User: My starting design is a nanobody against an isochorismatase family cysteine hydrolase from Allobaculum. How does it sit?

Target: MSDCLVIIDVQKGFLSPATEDVPSNLKTLLSRRHFDHFVATQFINTPDSPYVSRMGWTGLMENTPSTQVDPFVAQVSERIIQKKIYSCFTDEFREFLAQNSIDRLYFVGIDTDCCVLKSCTDAFESDIPFEVLLNYCASNGGSRGHEAAITVMKRTIGASQMNTAF

Nanobody: QVQLVESGGGLVQAGGSLRLSCVVSGSIFNVILMGWYRQAPGKQRELVAAIFSDGSTNYVDSVKGRFTISKDNAKKTVYLQMNSLKPEDTADYFCNLLLRGKGPSNVWGQGTQVTVSS

Backbone model:
Amino acid sequence: MSDCLVIIDVQKGFLSPATEDVPSNLKTLLSRRHFDHFVATQFINTPDSPYVSRMGWTGLMENTPSTQVDPFVAQVSERIIQKKIYSCFTDEFREFLAQNSIDRLYFVGIDTDCCVLKSCTDAFESDIPFEVLLNYCASNGGSRGHEAAITVMKRTIGASQMNTAF
Amino acid sequence: QVQLVESGGGLVQAGGSLRLSCVVSGSIFNVILMGWYRQAPGKQRELVAAIFSDGSTNYVDSVKGRFTISKDNAKKTVYLQMNSLKPEDTADYFCNLLLRGKGPSNVWGQGTQVTVSS
């Protein structure tokens, strides 16, 4: 029985003035809280993706430097899980959880209102105990996107899964 | 197997200085961070200072400007220089390493007592 810190999409192409403090905030988290397992996710866009075809968004394109996971996050993570979707709940992630008997998740990363929100909603619907560590999340939609995510999370996962204490 | 031995604690008057040392036996190639933590009687263990593999540091606010963490990789040693000591700094001080391996793991030392008299 063990826990896992899930570090969502802390990548070169997602680091901006609104999100650039996340890697240094993670150093603070790790100096103060201990976790049994560390996993990072890496979003990879493709030319035929719905992000391109439906939204006209070409960021994080495969085979570009923008997909690179932050060096500190890569150093601490025992597994980097590539994904083409918002959620971290790929088959590979579910297998990792089972193989390591992980039964509690902590979510941090980028964006609070996109990949983090979808991932914690999937954890809720999978009936896996979890917390979102909101002080270690950020949004490229700025404070408005971050606060919108908090509003939605209160309704979709409940305040008891939303941690603001560390 | 990695083991930690702290030294340098003792009794000191307020305003004084101490230097703590933590010697690591075993490999340090997988070390993510090295840290000093303290625990006063009846309180939870808290961060004092941490140093990461890239040399960056993190301090609790109450020690900023007074304490300095450093490391010497050749000697496999992490140091805590404690200046301008206050009675509130009285605690057991523990060295910790966070190691990357099959899963990250913490290694703790046995601790060294620091007592600051008023």
């Amino acid at each position: 029985m063990s826990d896992c810190l899930v570090i969502i999409d802390v990548q070169k192409g997602f680091l901006s003035p609104a999100t650039e403090d996340v890697p240094s905030n993670l150093k603070t988290l790790l100096s103060r809280r201990h976790f049994d397992h560390f996993v990072a996710t890496q979003f990879i866009n493709t030319p035929d993706s719905p992000y391109v075809s439906r939204m006209g968004w070409t960021g994080l394109m495969e085979n570009t430097p923008s997909t690179q996971v932050d060096p500190f996050v890569a150093q601490v993570s025992e597994r980097i899980i590539q994904k083409k979707i918002y959620s971290c709940f790929t088959d590979e992630f579910r297998e990792f959880l089972a193989q390591n008997s992980i039964d509690r998740l902590y979510f941090v990363g980028i964006d609070t209102d996109c990949c983090v929100l979808k991932s914690c909603t999937d954890a809720f619907e999978s009936d896996i105990p979890f917390e979102v560590l909101l002080n270690y999340c950020a949004s490229n939609g700025g404070s408005r996107g971050h606060e919108a995510a908090i509003t939605v999370m209160k309704r979709t996962i409940g305040a008891s899964q939303m941690n603001t204490a560390f | 197997q990695v083991q930690l031995v702290e030294s340098g604690g003792g009794l000191v008057q307020a305003g004084g200085s101490l230097r703590l040392s933590c010697v690591v036996s075993g490999s340090i190639f997988n070390v993510i961070l090295m840290g000093w933590y303290r625990q006063a009687p009846g309180k939870q263990r808290e961060l004092v200072a941490a140093i990461f593999s890239d040399g960056s540091t993190n301090y609790v606010d109450s020690v900023k400007g007074r304490f300095t963490i450093s490391k010497d990789n050749a000697k496999k040693t992490v140091y805590l220089q404690m200046n301008s000591l206050k009675p509130e700094d009285t605690a057991d001080y523990f060295c910790n390493l966070l190691l990357r391996g099959k899963g990250p793991s913490n290694v703790w030392g046995q601790g060294t007592q620091v007592t600051v008299s008023s």

Advisor: Its CDR1 and CDR2 loops cover target helices, with Ile32, Leu33 and Phe52 against the target's hydrophobic Leu30, Phe72 and Val76. Framework residues meet target Ser31, Arg32 and His34, while CDR3 reaches target His34, Phe38 and Gln75. Numbering is sequential along each chain. All structures and binding effects here are computed predictions, not laboratory measurements.

User: Binder Asn106 hydrogen-bonds to target His34. What is the expected effect of Asn106Asp?

Advisor: It is expected to diminish binding greatly, and no reliable pose emerges. Aspartate adds charge and removes a hydrogen-bond donor, either of which may matter.

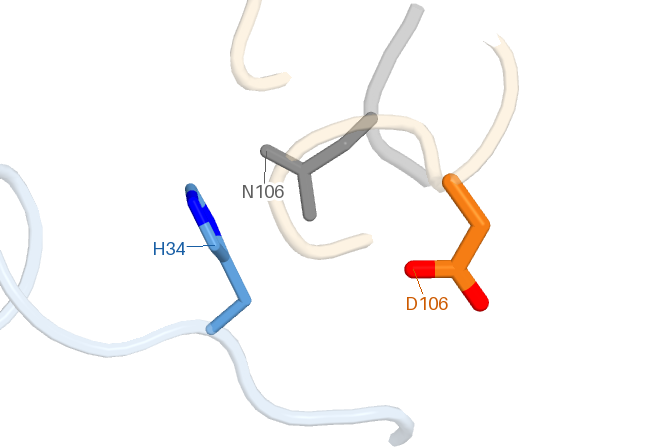
Asn106Asp overlaid on the earlier pose, with the old side chain gray, the new orange and target His34 blue. Dashes in these pictures mark polar contacts in a single prediction; a bond that most other predictions lack is treated as absent in the text.

User: Binder Phe52 rests on target Lys27 and Phe72. Does binding rise with Phe52Leu plus Asn106Ser?

Advisor: No, predicted binding falls sharply, with no dependable pose. Both side chains shrink and may no longer reach their partners.

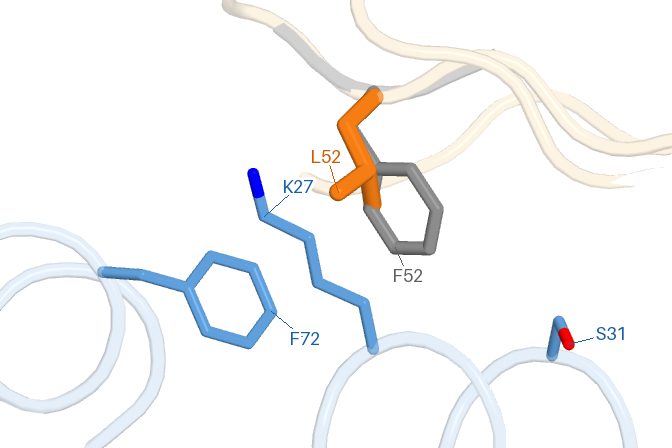
Phe52Leu overlaid on the earlier pose, near target Lys27, Ser31 and Phe72.

User: Binder Asp54 forms a salt bridge with target Lys27. Characterise Asp54Asn together with Asn106Asp.

Advisor: Very unfavourable: modelled binding suffers, and the placement is uncertain. Asn106Asp does this alone, so the cost of neutralising Asp54 is unknown.

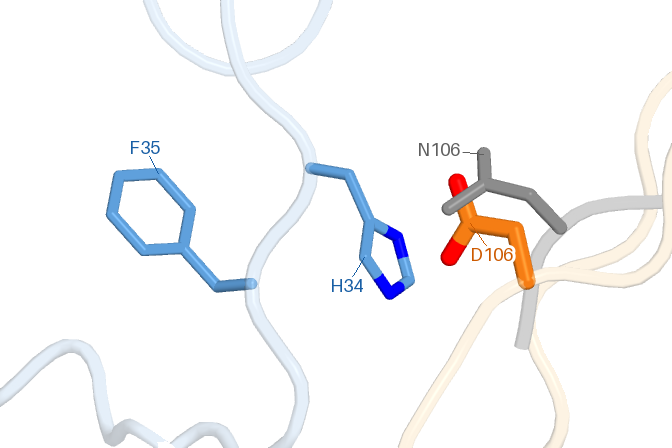
Asn106Asp beside target His34 and Phe35.

User: Binder Ser56 and Asn58 hydrogen-bond to target Lys27 and Ser31, respectively. Do Ser56Thr and Asn58Asp make it stick better?

Advisor: Yes, predicted binding improves, and this becomes the parent sequence for the next step. Thr56 only grazes Lys27, but Asp58 keeps the Ser31 bond and adds a salt bridge to target Arg32, which also bonds to binder Tyr59's backbone. Charge pairing plausibly helps, though neither replacement is tested alone.

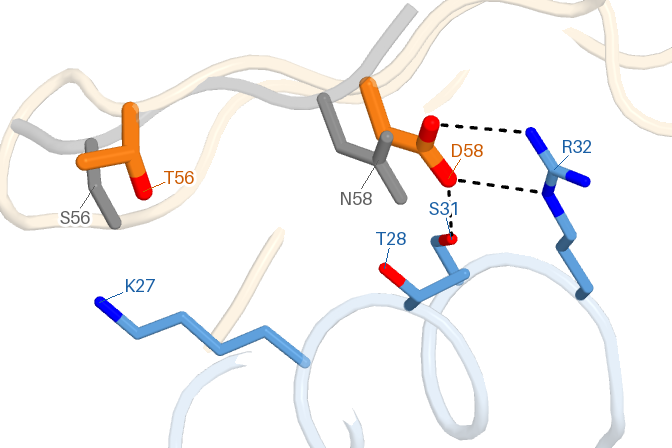
Asn58Asp and Ser56Thr with target Lys27, Thr28, Ser31 and Arg32.

User: Binder Pro104 now has no stable target contact. What should I expect from Pro104Met?

Advisor: Much weaker predicted binding. Methionine reaches target Phe38, but binder Leu98 loses that residue and binder Leu33 leaves target Leu30. It may displace useful packing, or the loop may need proline's rigidity.

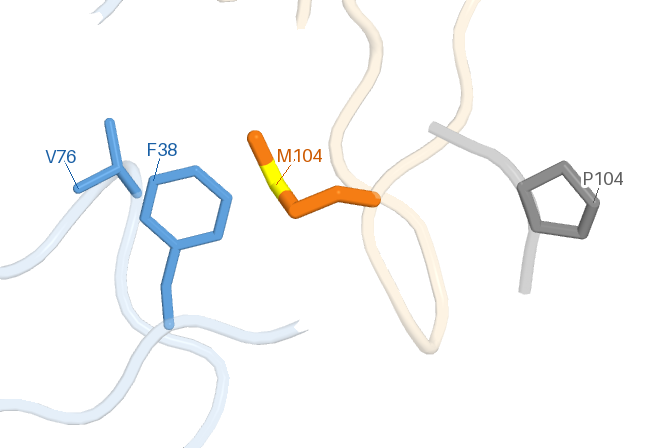
Pro104Met near target Phe38 and Val76, with the old binder overlaid on the new pose.

User: Binder Leu33 touches target Leu30, and Tyr59 has its backbone bond to target Arg32. Does binding rise after Leu33Ile and Tyr59His?

Advisor: No, computed binding drops steeply. Ile33 still meets Leu30, but His59 loses the backbone bond and binder Asp58 its bond to target Ser31, suggesting that CDR2 shifts.

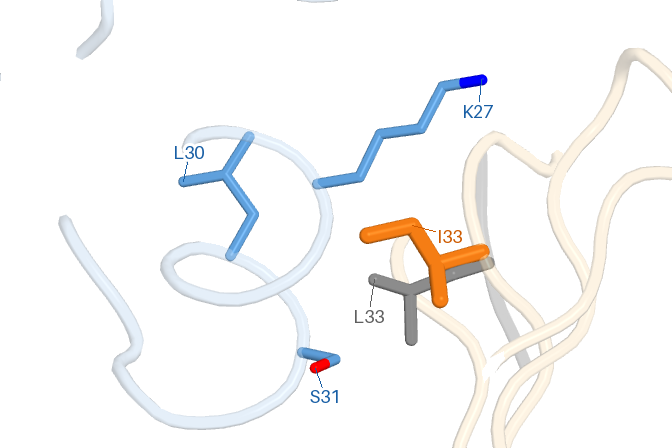
Leu33Ile with target Lys27, Leu30 and Ser31.

User: Characterise Tyr59Thr with Asn106Trp, at the positions bonding to target Arg32 and His34.

Advisor: Unfavourable: predicted binding suffers. Tryptophan lies against target His34 and Phe38 and bonds to the Phe35 backbone, while Thr59 scarcely reaches Arg32. That loss may outweigh the added packing.

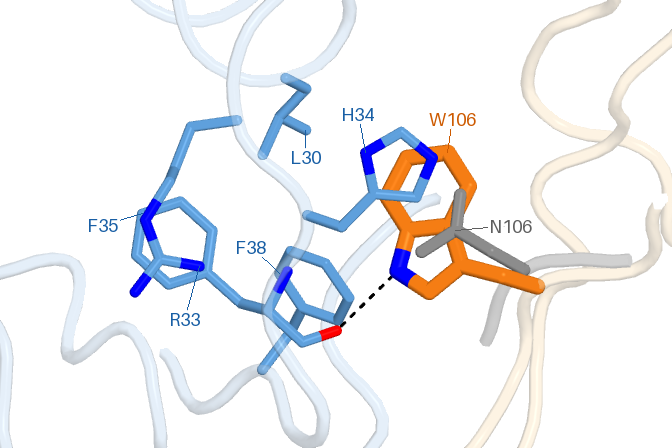
Asn106Trp among target His34, Phe35 and Phe38.

User: Binder Phe29 makes no lasting target contact. Does Phe29Ser improve the grip?

Advisor: Yes, modelled binding improves, and the replacement joins the parent sequence. Ser29 makes no lasting contact either, though binder Asn106 gains a bond to target Phe35's backbone. Any effect seems indirect, since local contacts don't explain it.

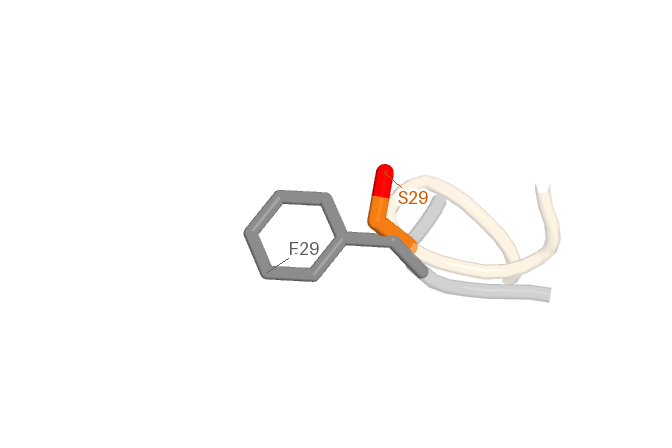
Phe29Ser, with no target residue near enough to draw.

User: Binder Ser53 bonds to target Gln75, and Asn106 contacts target His34 and Phe35. What is expected of Ser53His with Asn106Leu?

Advisor: They are expected to diminish binding greatly. His53 only brushes Gln75, and Leu106 keeps the His34 packing but cannot bond to Phe35. The lost hydrogen bonds probably contribute.

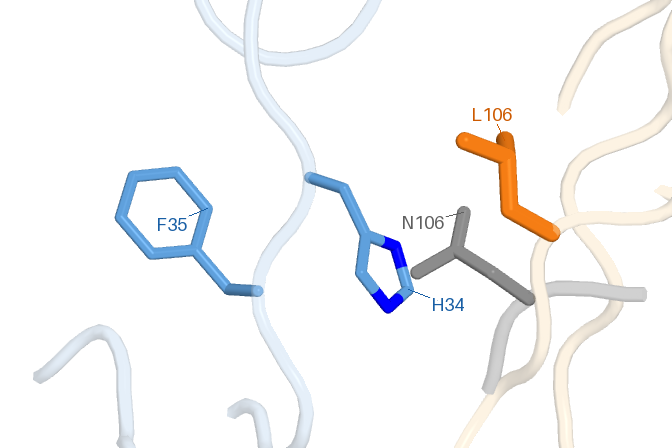
Asn106Leu beside target His34 and Phe35.

User: Neither Lys102 nor Gly103 in the binder holds the target steadily. Determine whether binding rises after Lys102Gly and Gly103Arg.

Advisor: Yes, it is predicted to rise, and both enter the parent sequence. Gly102 skims target Asp36, while Arg103 lies on target His37, forms a salt bridge with target Glu78 and hydrogen-bonds to target Asn100. Together they seem to move the positive charge to where it finds partners.

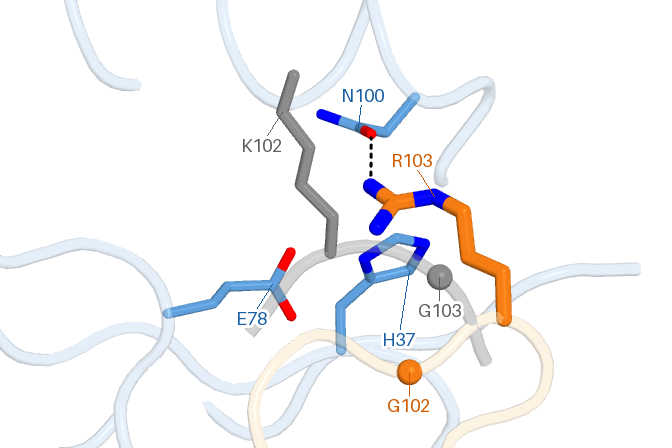
Gly103Arg and Lys102Gly with target His37, Glu78 and Asn100.

User: Binder Ile32 sits against target Gln75 and Val76, and Gly101 grazes target Glu78. Characterise Ile32His with Gly101Met.

Advisor: Strongly unfavourable in the prediction, with no trustworthy pose. Histidine may suit the greasy patch poorly, and methionine may crowd the loop.

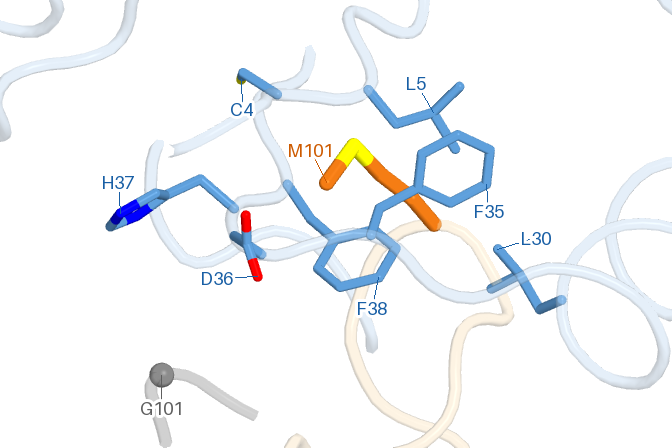
Gly101Met overlaid on the earlier pose, near target Phe35, Asp36, His37 and Phe38.

User: Binder Arg100 bonds to the target backbone at Gln75, and Ser105 does so at Phe35 and Asp36. Do Arg100Lys and Ser105Ile help it stick?

Advisor: No, predicted binding is far worse. Lysine adds backbone bonds to target Ala74 and Ser77, but Ile105 disengages and binder Arg103 loses its salt bridge. Serine's hydroxyl may anchor the loop.

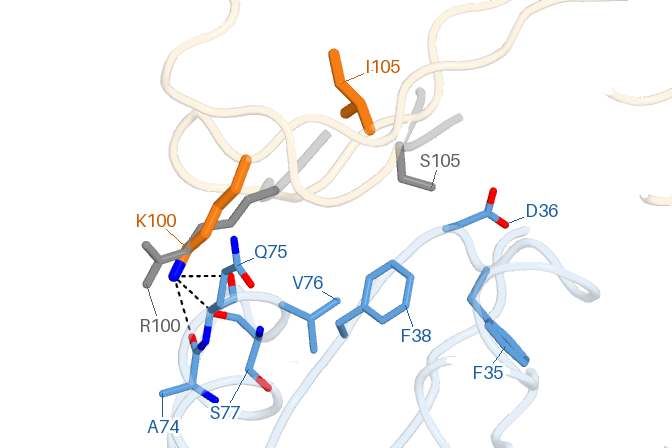
Arg100Lys and Ser105Ile with target Phe35, Asp36, Ala74, Gln75 and Ser77.

User: What is expected from Leu33Ile and Arg100Gln, at the positions contacting target Leu30 and Gln75?

Advisor: Binding is expected to diminish. Both contacts survive, but binder Phe52 leaves target Phe72 and binder Leu98 leaves target Leu30. Altered side-chain shapes may loosen the neighbouring packing.

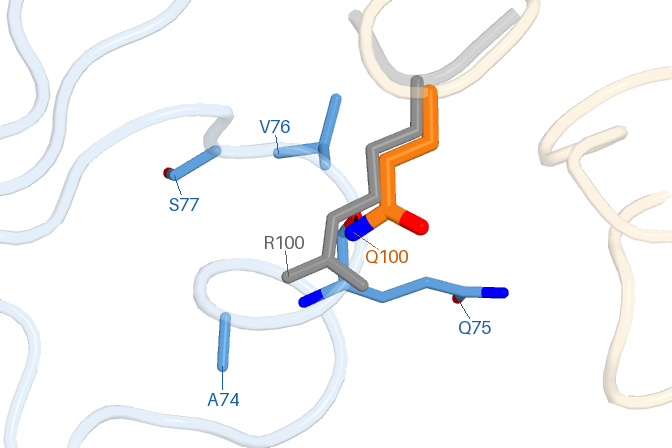
Arg100Gln beside target Ala74, Gln75, Val76 and Ser77.

User: Binder Asp54 pairs with target Lys27, and Leu98 nestles against target Leu30 and Phe38. Does binding rise after Asp54Met and Leu98Phe?

Advisor: No, computed binding falls sharply. Met54 loses the salt bridge, and Phe98 trades Leu30 for target Val76. Either change could be responsible.

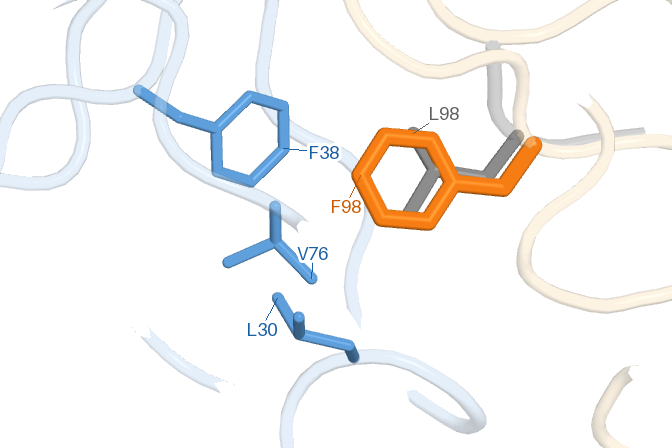
Leu98Phe among target Leu30, Phe38 and Val76.

User: Binder Leu33 covers target Leu30, and Asp58 holds target Ser31 and Arg32. Characterise Leu33Arg with Asp58Met.

Advisor: Very unfavourable: modelled binding suffers. Arg33 bonds to Leu30's backbone, and Met58 moves to target Lys27 and Thr28. Giving up both hydrophobic packing and a salt bridge is the likely cost.

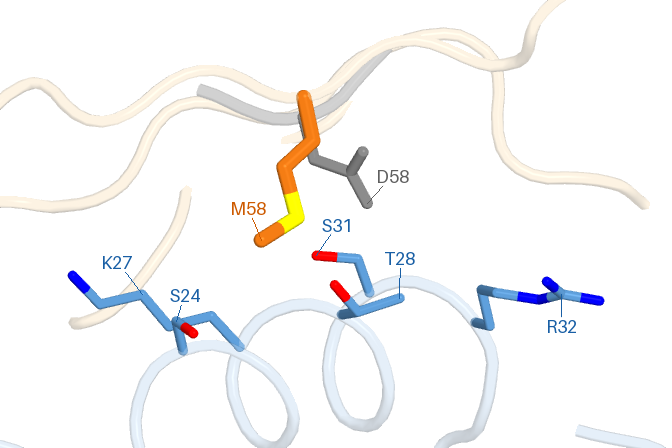
Asp58Met with target Lys27, Thr28, Ser31 and Arg32.

User: Does it stick better with Leu33His and Gly102Trp, where the old residues meet target Leu30 and, faintly, Asp36?

Advisor: No, predicted binding is much worse, with no convincing pose. Polarity against Leu30 or bulk in the loop could be the cause.

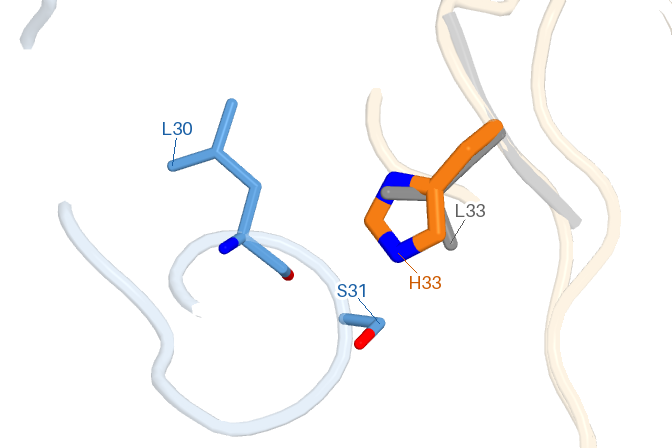
Leu33His overlaid on the earlier pose, near target Leu30 and Ser31.

User: Binder Ser53 bonds to target Gln75, and Ser105 to target Phe35 and Asp36. What should Ser53Glu with Ser105Tyr do?

Advisor: This step is expected to diminish binding greatly. Glu53 keeps its bond, but Tyr105 loses contact and binder Arg103's salt bridge breaks. Like isoleucine, tyrosine may be too large here.

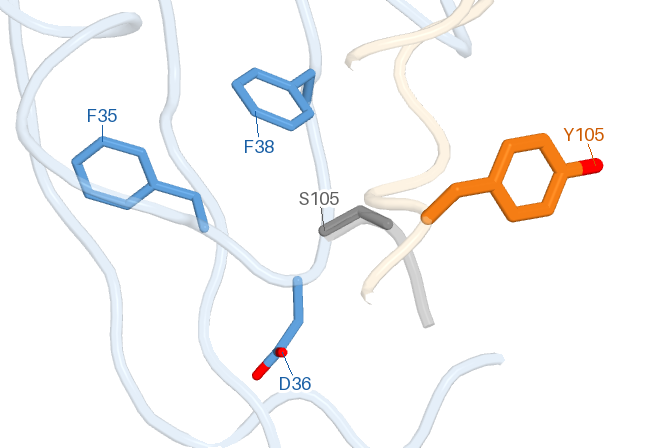
Ser105Tyr near target Phe35, Asp36 and Phe38.

User: Binder Gly101 skims target Glu78, and Arg103 engages target His37, Glu78 and Asn100. Does binding rise after Gly101Lys and Arg103Pro?

Advisor: No, predicted binding falls steeply. Lys101 finds no stable partner, and Pro103 makes only glancing contacts. A nearby positive charge apparently cannot stand in for the arginine.

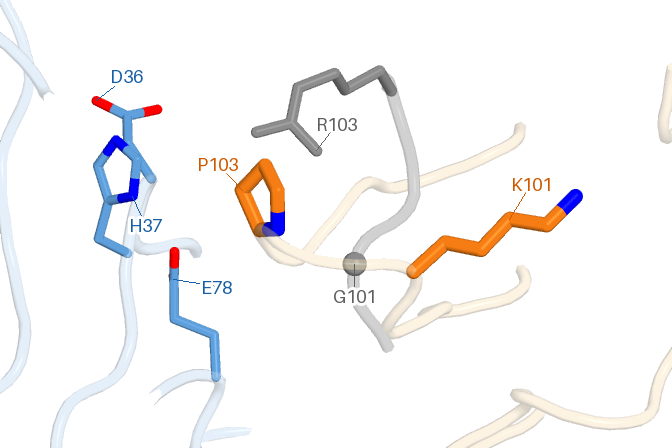
Arg103Pro and Gly101Lys near target Asp36, His37 and Glu78, with the old binder overlaid on the new pose.

User: Which design comes out best?

Advisor: The one carrying Phe29Ser, Ser56Thr, Asn58Asp, Lys102Gly and Gly103Arg. It is predicted to bind far better than the start, with a confidently modelled interface.

Final sequence: QVQLVESGGGLVQAGGSLRLSCVVSGSISNVILMGWYRQAPGKQRELVAAIFSDGTTDYVDSVKGRFTISKDNAKKTVYLQMNSLKPEDTADYFCNLLLRGGRPSNVWGQGTQVTVSS

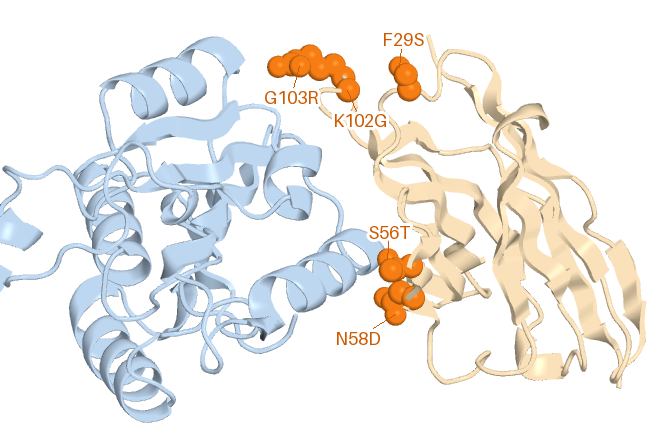
The final complex, with the target pale blue, the binder pale orange and the changed side chains as orange spheres.

User: What does this target want from a binder?

Advisor: The predictions favour a hydrophobic centre, with binder Ile32, Leu33, Phe52 and Leu98 covering target Leu30, Phe38, Phe72 and Val76. Around it they favour complementary charges: binder Asp54 and Asp58 facing target Lys27 and Arg32, and binder Arg103 facing target Glu78. Small hydrogen-bond donors at binder positions 105 and 106 suit the exposed target backbone at Phe35 and Asp36.

They disfavour aspartate at binder position 106 and methionine at 104. With less certainty, because those replacements come in pairs, they also argue against changing Leu33, enlarging Ser105 or the loop's Gly101 and Gly102, and removing the salt bridges.